# Substitutions in a minibinder against ribosomal protein uL22c

The target was large ribosomal subunit protein uL22c.

Target sequence: MTNQKTVADTSSKKNSNSSKEIRVVGKRMGISFLKAQRIIDQIRGRSYEETLMILELMPYRASYLILKLVYSAAANANHNMGLNEANLVLTSAEVNKGIIVKRLRPRAQGRSYMIKRPTCHIKIVLKEKSFMDQSKT

Starting minibinder: DPLAGFAEYHRNFFRRNPSEVALRLERRHRELDAKEGPPSEAEIRELRRLNDALLAEYRRRRAANQ

The two are predicted to dock like this:
């Protein structure tokens, strides 16, 4: 087992006119697949700035978890690659079902019942928009 | 913290002077959250149009509120 961050650091090798991008995977996030999908459908393809605004205005508690994932990905892009966060775009966003975490909740009668907490995996790709549309000027 | 402050600023910006678009968007989110199953493609498109309108309204107010 790898010993550090299980968030995959999968960067493509670039040679010449390669665009810089950041790929982040949030594994086993405590969000149901359907709720995560609703949120992701609203932000896919939007700029980083627009994504933050939309996520903050959503009434879902789960949108904050996705906000943190996107924020950390953008901070990583800025810190490690020097990319301007204002120029980032969510070029890809996917949700996959994760495991269901089972917990027993004790009751006063001595009986327990099971609480099921769904998880999902969320993959986000950020790319600088100046490299996305390199038309001549 | 900086992230919380950024997000809170945007939310407070509309809360103090809510737009019709923001109120409609909040209502639609609540309705879809109560619904079982995934949203239809029409519902997804409707939400995206509302979010586009919200972003436009935010930009308009930001320019005027300086």
């Amino acid at each position: 087992m790898t010993n550090q961050k299980t968030v995959a650091d999968t960067s493509s090798k670039k040679n010449s006119n390669s665009s810089k991008e950041i790929r982040v995977v949030g594994k086993r996030m405590g969000i149901s697949f359907l709720k995560a999908q609703r949120i992701i459908d609203q932000i896919r393809g939007r700029s980083y700035e627009e994504t933050l605004m939309i996520l903050e205005l959503m009434p879902y508690r789960a949108s904050y978890l996705i906000l943190k994932l996107v924020y950390s990905a953008a901070a990583n892009a800025n810190h490690n690659m020097g990319l301007n966060e204002a120029n980032l775009v969510l070029t890809s966003a996917e949700v996959n079902k994760g495991i269901i975490v089972k917990r027993l909740r004790p009751r006063a009668q001595g009986r327990s019942y099971m609480i099921k907490r769904p998880t999902c995996h969320i993959k986000i790709v950020l790319k600088e928009k100046s490299f996305m549309d390199q038309s001549k000027t | 913290d900086p992230l919380a402050g950024f997000a809170e600023y945007h939310r407070n910006f509309f809360r103090r002077n809510p737009s019709e678009v923001a109120l409609r968007l909040e209502r639609r989110h609540r309705e879809l959250d109560a619904k079982e199953g995934p949203p239809s493609e029409a519902e997804i498109r409707e939400l995206r149009r509302l979010n586009d309108a919200l972003l436009a309204e935010y930009r308009r107010r930001r320019a005027a509120n300086q």

All structures and binding effects described here were computed predictions, and none was measured experimentally.

## 1. Positions 14 and 33

The first binder mutant combined F to L at loop position 14 with D to L at position 33 in helix 2. F14 had rested on target L57, while D33 had formed salt bridges with target K35 and R38 and touched Y60. Taken together, the substitutions appeared to disfavor predicted binding, and the starting design remained the incumbent. The mutant could not be placed reliably on the target, so the loss of charge pairing was only a possible cause.

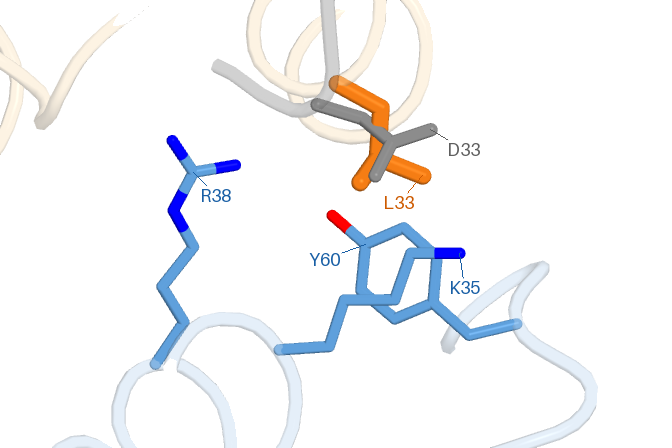
D to L at binder position 33 near target K35, R38 and Y60, with the old side chain gray, the new one orange and target residues blue. The close-ups each come from a single predicted structure, whose polar contacts are dashed; only those that persist from model to model count as bonds in the text.

## 2. Position 51

N to L at position 51, in helix 3, replaced an amide that hydrogen-bonded to target Q42 and lay against I54. The predicted verdict was a loss. No dependable bound structure emerged, but a leucine side chain cannot hydrogen-bond, which suggested that the polar contact mattered.

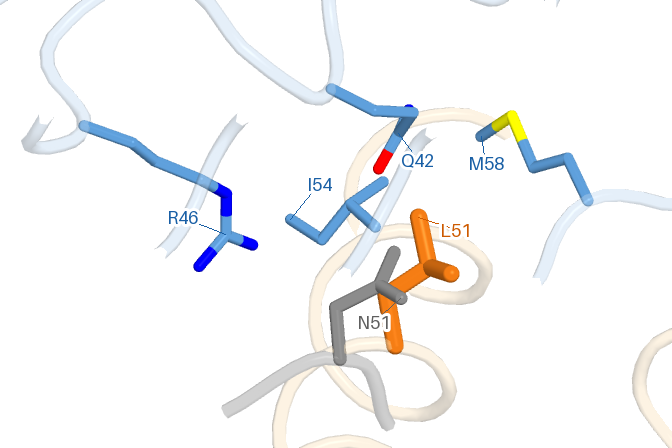
N to L at binder position 51, with target Q42, R46, I54 and M58.

## 3. Position 3

L to Y at position 3 altered a residue of the N-terminal loop that touched target Y71. In the modelled complex, the change was roughly affinity-neutral, and it was not kept. Tyrosine reached target Y64 as well as Y71, but the added aromatic contact brought no evident benefit.

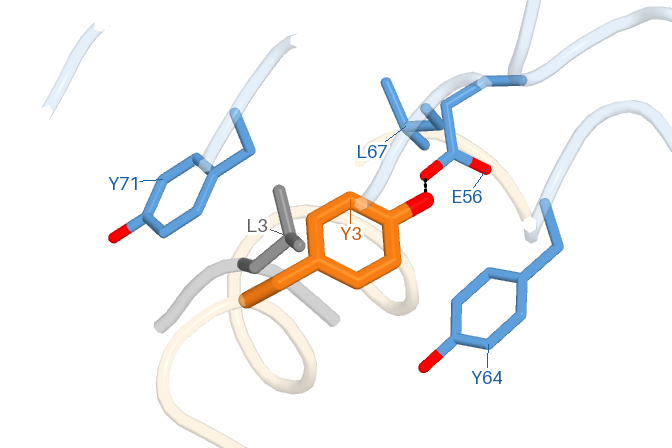
L to Y at binder position 3, with target E56, Y64, L67 and Y71.

## 4. Position 39

P to Y at position 39 changed the loop between helices 2 and 3, where proline only grazed target R38. The substitution was predicted to be about neutral for binding, and the incumbent stood. Tyrosine lay against that arginine, which also gained a hydrogen bond with the backbone of binder G37, yet these contacts yielded no clear advantage.

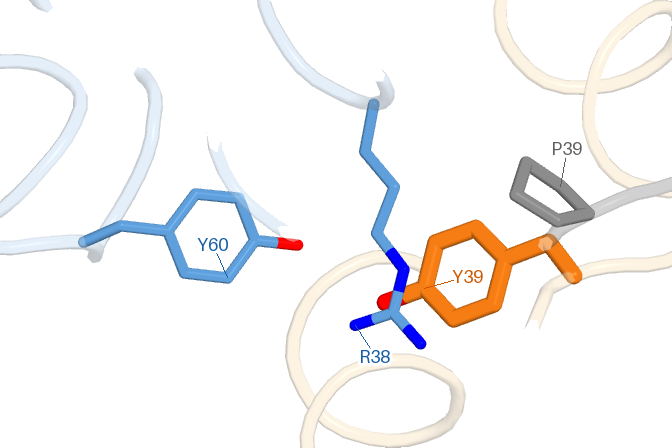
P to Y at binder position 39, with target R38 and Y60.

## 5. Position 39

P to L at position 39 replaced the same proline at the fringe of target R38. With leucine in place, the target was predicted to be engaged far better, and this mutant became the incumbent. L39 packed against target R38, binder H10 reached target E56, and binder I44 gained a backbone hydrogen bond with target Q42. Since tyrosine had also covered the arginine, neither that contact nor the removal of proline explained the gain alone. Leucine's smaller, branched shape may have let the neighboring helices seat better.

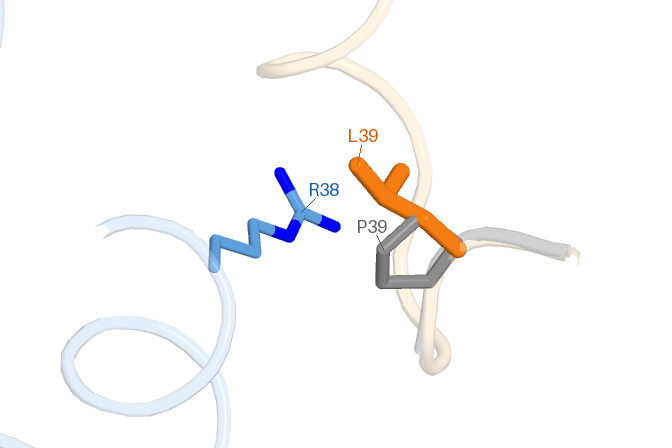
P to L at binder position 39, with target R38.

## 6. Position 10

H to R at position 10, in helix 1, replaced a ring that touched target M53 and E56. Taken on its own, the substitution appeared binding-neutral in the prediction and was set aside. Arginine lay along target E56 and L57 without forming a salt bridge, so its charge apparently went unused.

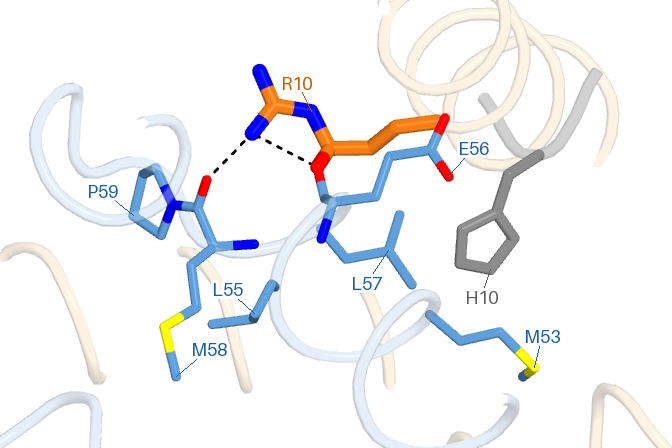
H to R at binder position 10, with target residues including M53, E56 and L57.

## 7. Positions 29 and 48

H to K at position 29 in helix 2 accompanied R to K at position 48 in helix 3. H29 had contacted target M58, P59 and Y60, hydrogen-bonding to the last. R48 had bonded to the backbone of target D41 and R44 and made a backbone hydrogen bond with Q42, close to the like-charged R46.

The computed verdict on the pair was a loss. K29 retained only target M58, K48 retained only the bond with target Q42, and binder I44 lost its own bond to that glutamine. Lysine probably could not reproduce histidine's flat ring or arginine's spread of hydrogen-bond donors, although the two effects were not separated.

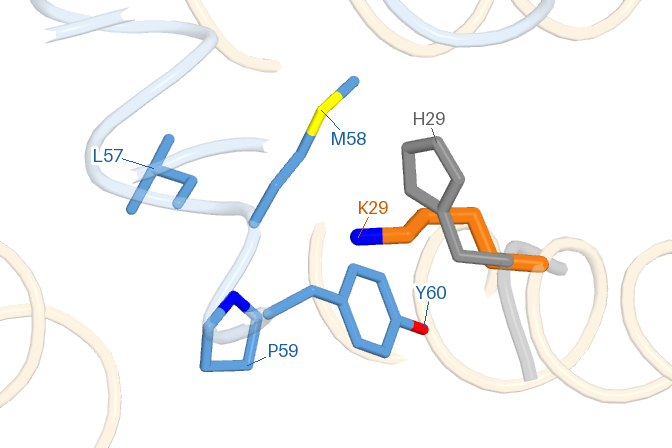
H to K at binder position 29, with target L57, M58, P59 and Y60.

## 8. Positions 1 and 3

D to L at position 1 was paired with L to Y at position 3 in the N-terminal loop. D1 had no lasting partner, and L3 touched target K68 and Y71. For the modelled complex, the variant was about affinity-neutral and was not retained. Both new residues met target Y71, Y3 also met target L52, and binder P2 reached target E85. This end of the binder seemed able to exchange contacts with little consequence.

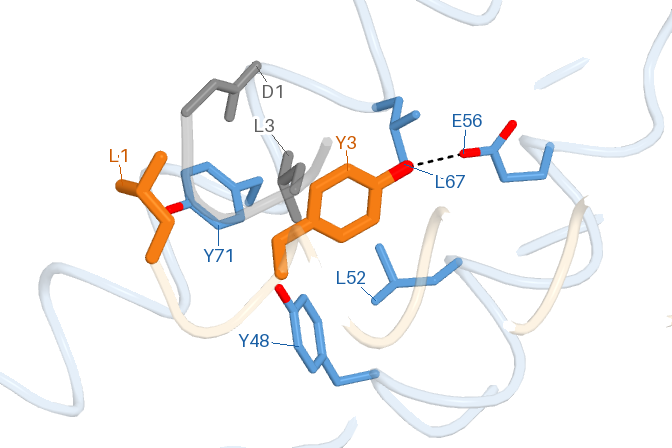
L to Y at binder position 3 and D to L at position 1, with the old binder laid onto the new pose near target Y48, L52, E56, L67 and Y71.

## 9. Positions 3 and 51

L to I at position 3 came with N to I at position 51. The loop leucine had touched target K68 and Y71, and the helix 3 asparagine had bonded to target Q42 beside I54. The pair was predicted to be strongly unfavorable for binding. I3 kept the same partners, whereas I51 touched target Q42 and I54 without a hydrogen bond. Binder I44 and R48 also lost their backbone bonds with that glutamine, and binder H29 lost its bond to target Y60. A polar network disrupted at position 51 was the likelier cause.

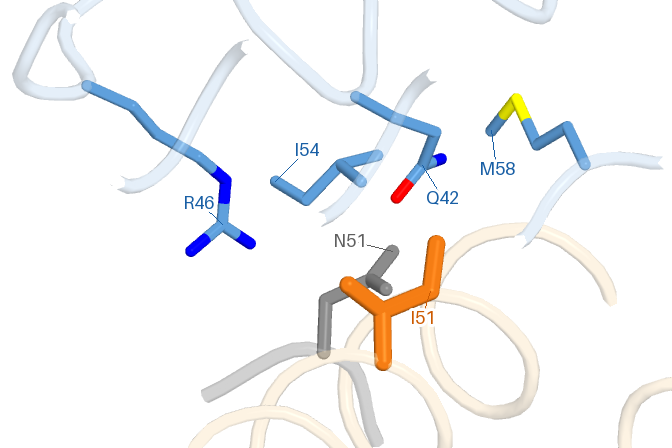
N to I at binder position 51, with target Q42, R46, I54 and M58.

## 10. Position 65

N to Q at position 65 lengthened a residue at the end of helix 3 that had no persistent target contact. With glutamine in place, predicted engagement was about equal to that of the incumbent, which stayed. Glutamine likewise found no partner, consistent with a position outside the interface.

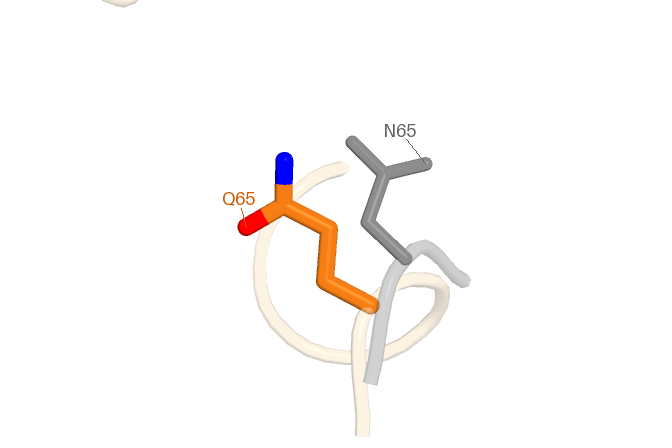
N to Q at binder position 65, with no target residue near enough to draw.

## 11. Positions 51 and 54

Helix 3 received N to T at position 51 and L to D at position 54. N51 had bonded to target Q42 and touched I54, while binder L54 had rested on target L57. Together, the substitutions appeared to disfavor computed binding. Threonine preserved asparagine's contacts, but aspartate scarcely reached target L57, and binder H29 lost target M58. Placing a charge against a hydrophobic side chain was a plausible cause, though threonine could have contributed.

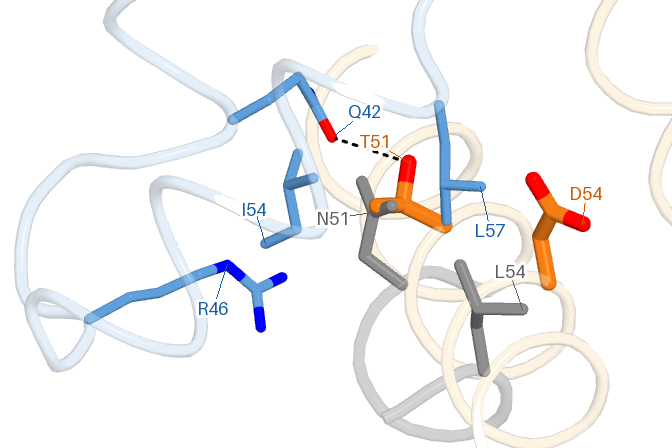
N to T at binder position 51 and L to D at position 54, with target Q42, R46, I54 and L57.

## 12. Position 2

P to I at position 2 replaced a loop residue with no stable hold on the target. The predicted verdict was neutral, leaving the incumbent in place. Isoleucine also stayed unengaged, and binder H10 lost its contact with target E56 at no apparent cost.

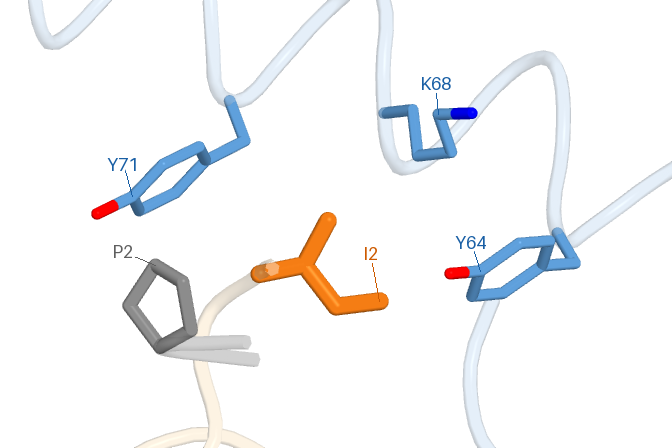
P to I at binder position 2, with target Y64, K68 and Y71.

## 13. Positions 33 and 38

D to L at position 33 in helix 2 was combined with P to E at position 38 in the following loop. D33 had paired with target R38 and touched Y60, and binder P38 had lain against target L34. In the complex, this variant was predicted to reduce affinity. L33 contacted target P59 and Y60 but could form no salt bridge, E38 only brushed target L34, and binder H29 stopped packing against target Y60. Either the lost ion pair or the poorer nonpolar contact could have been responsible.

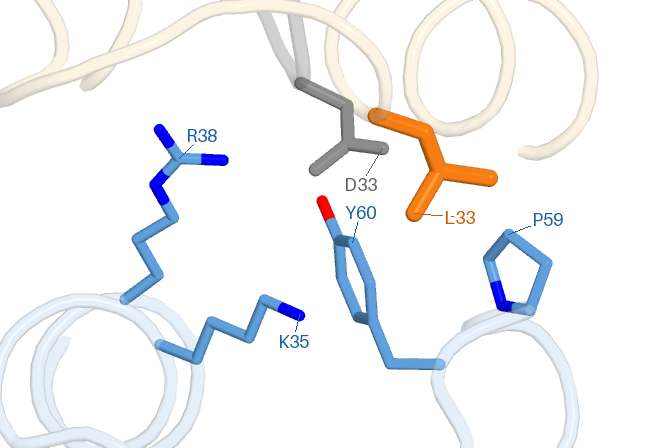
D to L at binder position 33, with target K35, R38, P59 and Y60.

## 14. Positions 10 and 16

H to R at position 10 in helix 1 was joined by R to P at loop position 16. H10 had touched target M53 and E56, whereas R16 had no regular partner. The combination was predicted to be strongly favorable for binding and became the incumbent, with L39 retained.

The binder shifted on the target. R10 formed a salt bridge with target E56 and packed against Y64 and L67. Binder P2 and L3 reached target S72, and binder F6 reached target Y64, while binder F14 and H29 released target L57 and M58, respectively. Because R10 alone had been neutral, the gain appeared to require P16, which made no steady contact itself. Proline may have constrained the loop and repositioned helix 1, but it was never tested without R10.

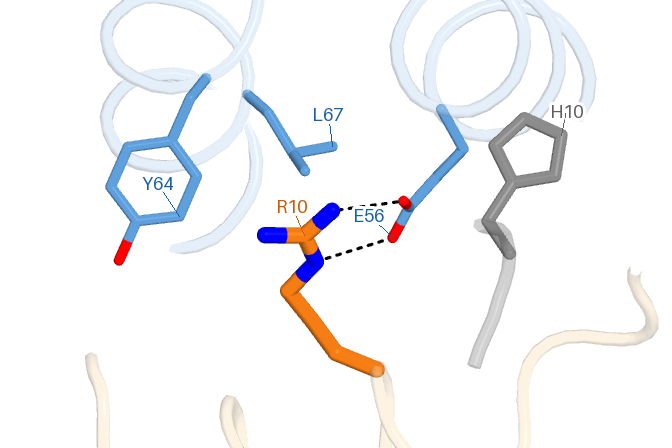
H to R at binder position 10, with the old binder laid onto the new pose near target E56, Y64 and L67.

## 15. Positions 2 and 51

P to E at position 2 accompanied N to L at position 51. The loop proline now touched target S72, and N51 in helix 3 still bonded to target Q42 beside I54. With both in place, the target was predicted to be engaged far worse than by the incumbent. E2 only skimmed target E49, and L51 touched target Q42 and I54 without the hydrogen bond. The binder moved: its L3 left target S72, its F6 traded target Y64 and L67 for M53, and its L25 met target L57. The earlier result for L51 alone implicated that substitution, without clearing E2.

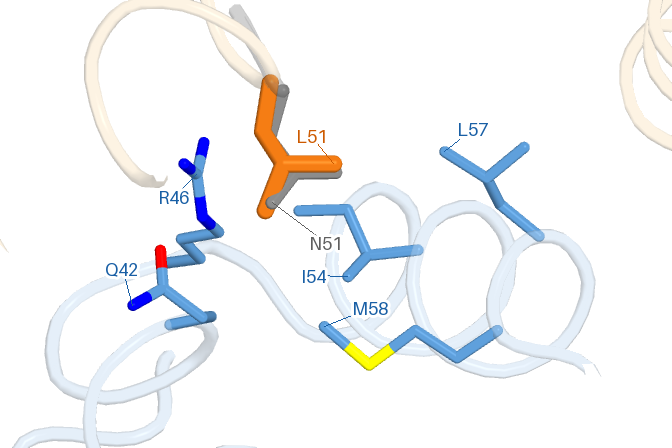
N to L at binder position 51, with target Q42, R46, I54, L57 and M58.

## 16. Position 55

L to K at position 55 replaced a helix 3 residue nestled against target E50, M53 and I54. Taken on its own, it appeared to disfavor predicted binding strongly. No trustworthy bound arrangement was obtained. The largely nonpolar site probably could not accommodate a charge, despite the nearby glutamate.

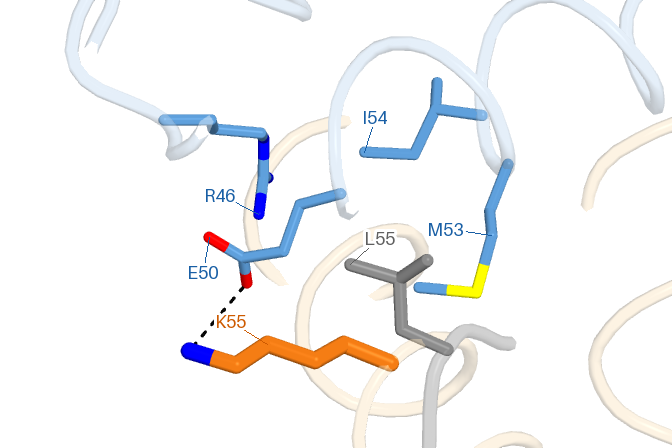
L to K at binder position 55, with target R46, E50, M53 and I54.

## 17. Positions 29 and 44

H to R at position 29 in helix 2 came with I to A at position 44 in helix 3. H29 had touched target P59 and Y60 and hydrogen-bonded to the latter; I44 had touched target D41 and made a backbone bond with Q42. The computed verdict was neutral, and neither substitution was kept. R29 bonded to the backbone of target L57 and contacted M58, while A44 hardly reached target Q42. Binder F13 left target L57, binder R15 lost its bond to the backbone of target E56, and binder D33 lost its salt bridge with target R38. Arginine's new contacts may have offset these losses.

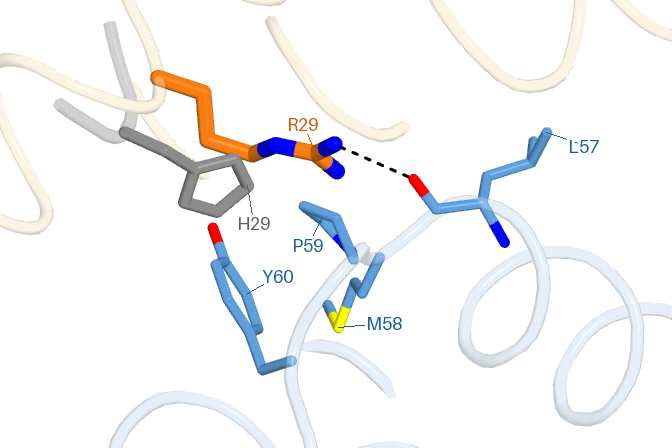
H to R at binder position 29, with target L57, M58, P59 and Y60.

## 18. Positions 13 and 44

F to R at loop position 13 was paired with I to A at position 44 in helix 3. F13 had covered target M53, E56 and L57, and I44 had engaged target D41 and Q42. For the modelled complex, the variant was affinity-reducing. R13 retained only target E56, forming a salt bridge, and A44 had no lasting contact. Binder R15 lost its bonds to that glutamate and binder D33 its hydrogen bond to target Y60, although binder L3, R10 and L25 gained packing contacts. Since A44 had been tolerated alongside R29, R13 was the likelier cause, perhaps giving up hydrophobic contact merely to displace another arginine.

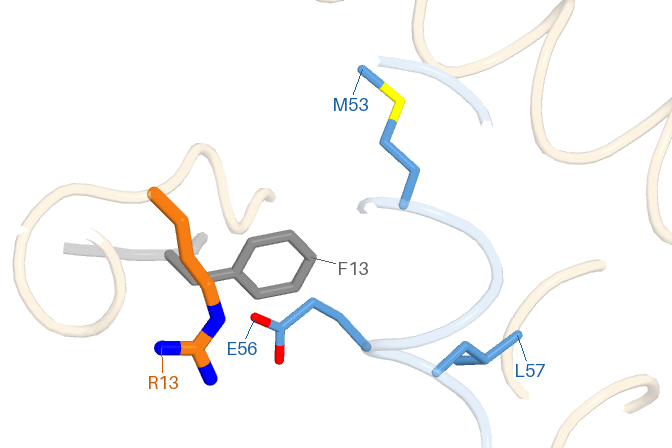
F to R at binder position 13, with target M53, E56 and L57.

## What the predictions favored

The best design was mutant 14, predicted to bind far better than the start. It carried H to R at position 10, R to P at position 16 and P to L at position 39.

Final sequence: DPLAGFAEYRRNFFRPNPSEVALRLERRHRELDAKEGPLSEAEIRELRRLNDALLAEYRRRRAANQ

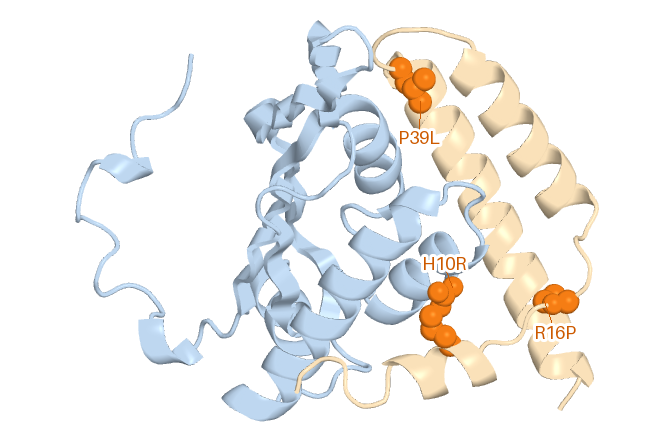
The final complex, with the target pale blue, the binder pale orange and the side chains that differ from the start as orange spheres.

The predictions favored a nonpolar center, with binder F13, L54, L55 and Y58 covering target M53, I54 and L57. Beside it, they favored asparagine at binder position 51, hydrogen-bonded to target Q42. Polar contacts surrounded this center: binder D33 with target R38, binder H29 with target Y60, binder R48 with the target backbone, and binder R10 and R15 with target E56. Binder D52, R59 and R62 added salt bridges, and binder F6 and Y9 added aromatic packing, but these, like Y58, were never varied.

The large predicted gains came from leucine at position 39, where tyrosine gave none, and from P16 together with R10. Changes confined to the chain ends made little difference. The predictions argued most directly against leucine at position 51 and lysine at position 55. On the weaker evidence of paired substitutions, they also disfavored isoleucine at 51, charges at 13, 38 and 54, leucine at 33, and lysines at 29 and 48.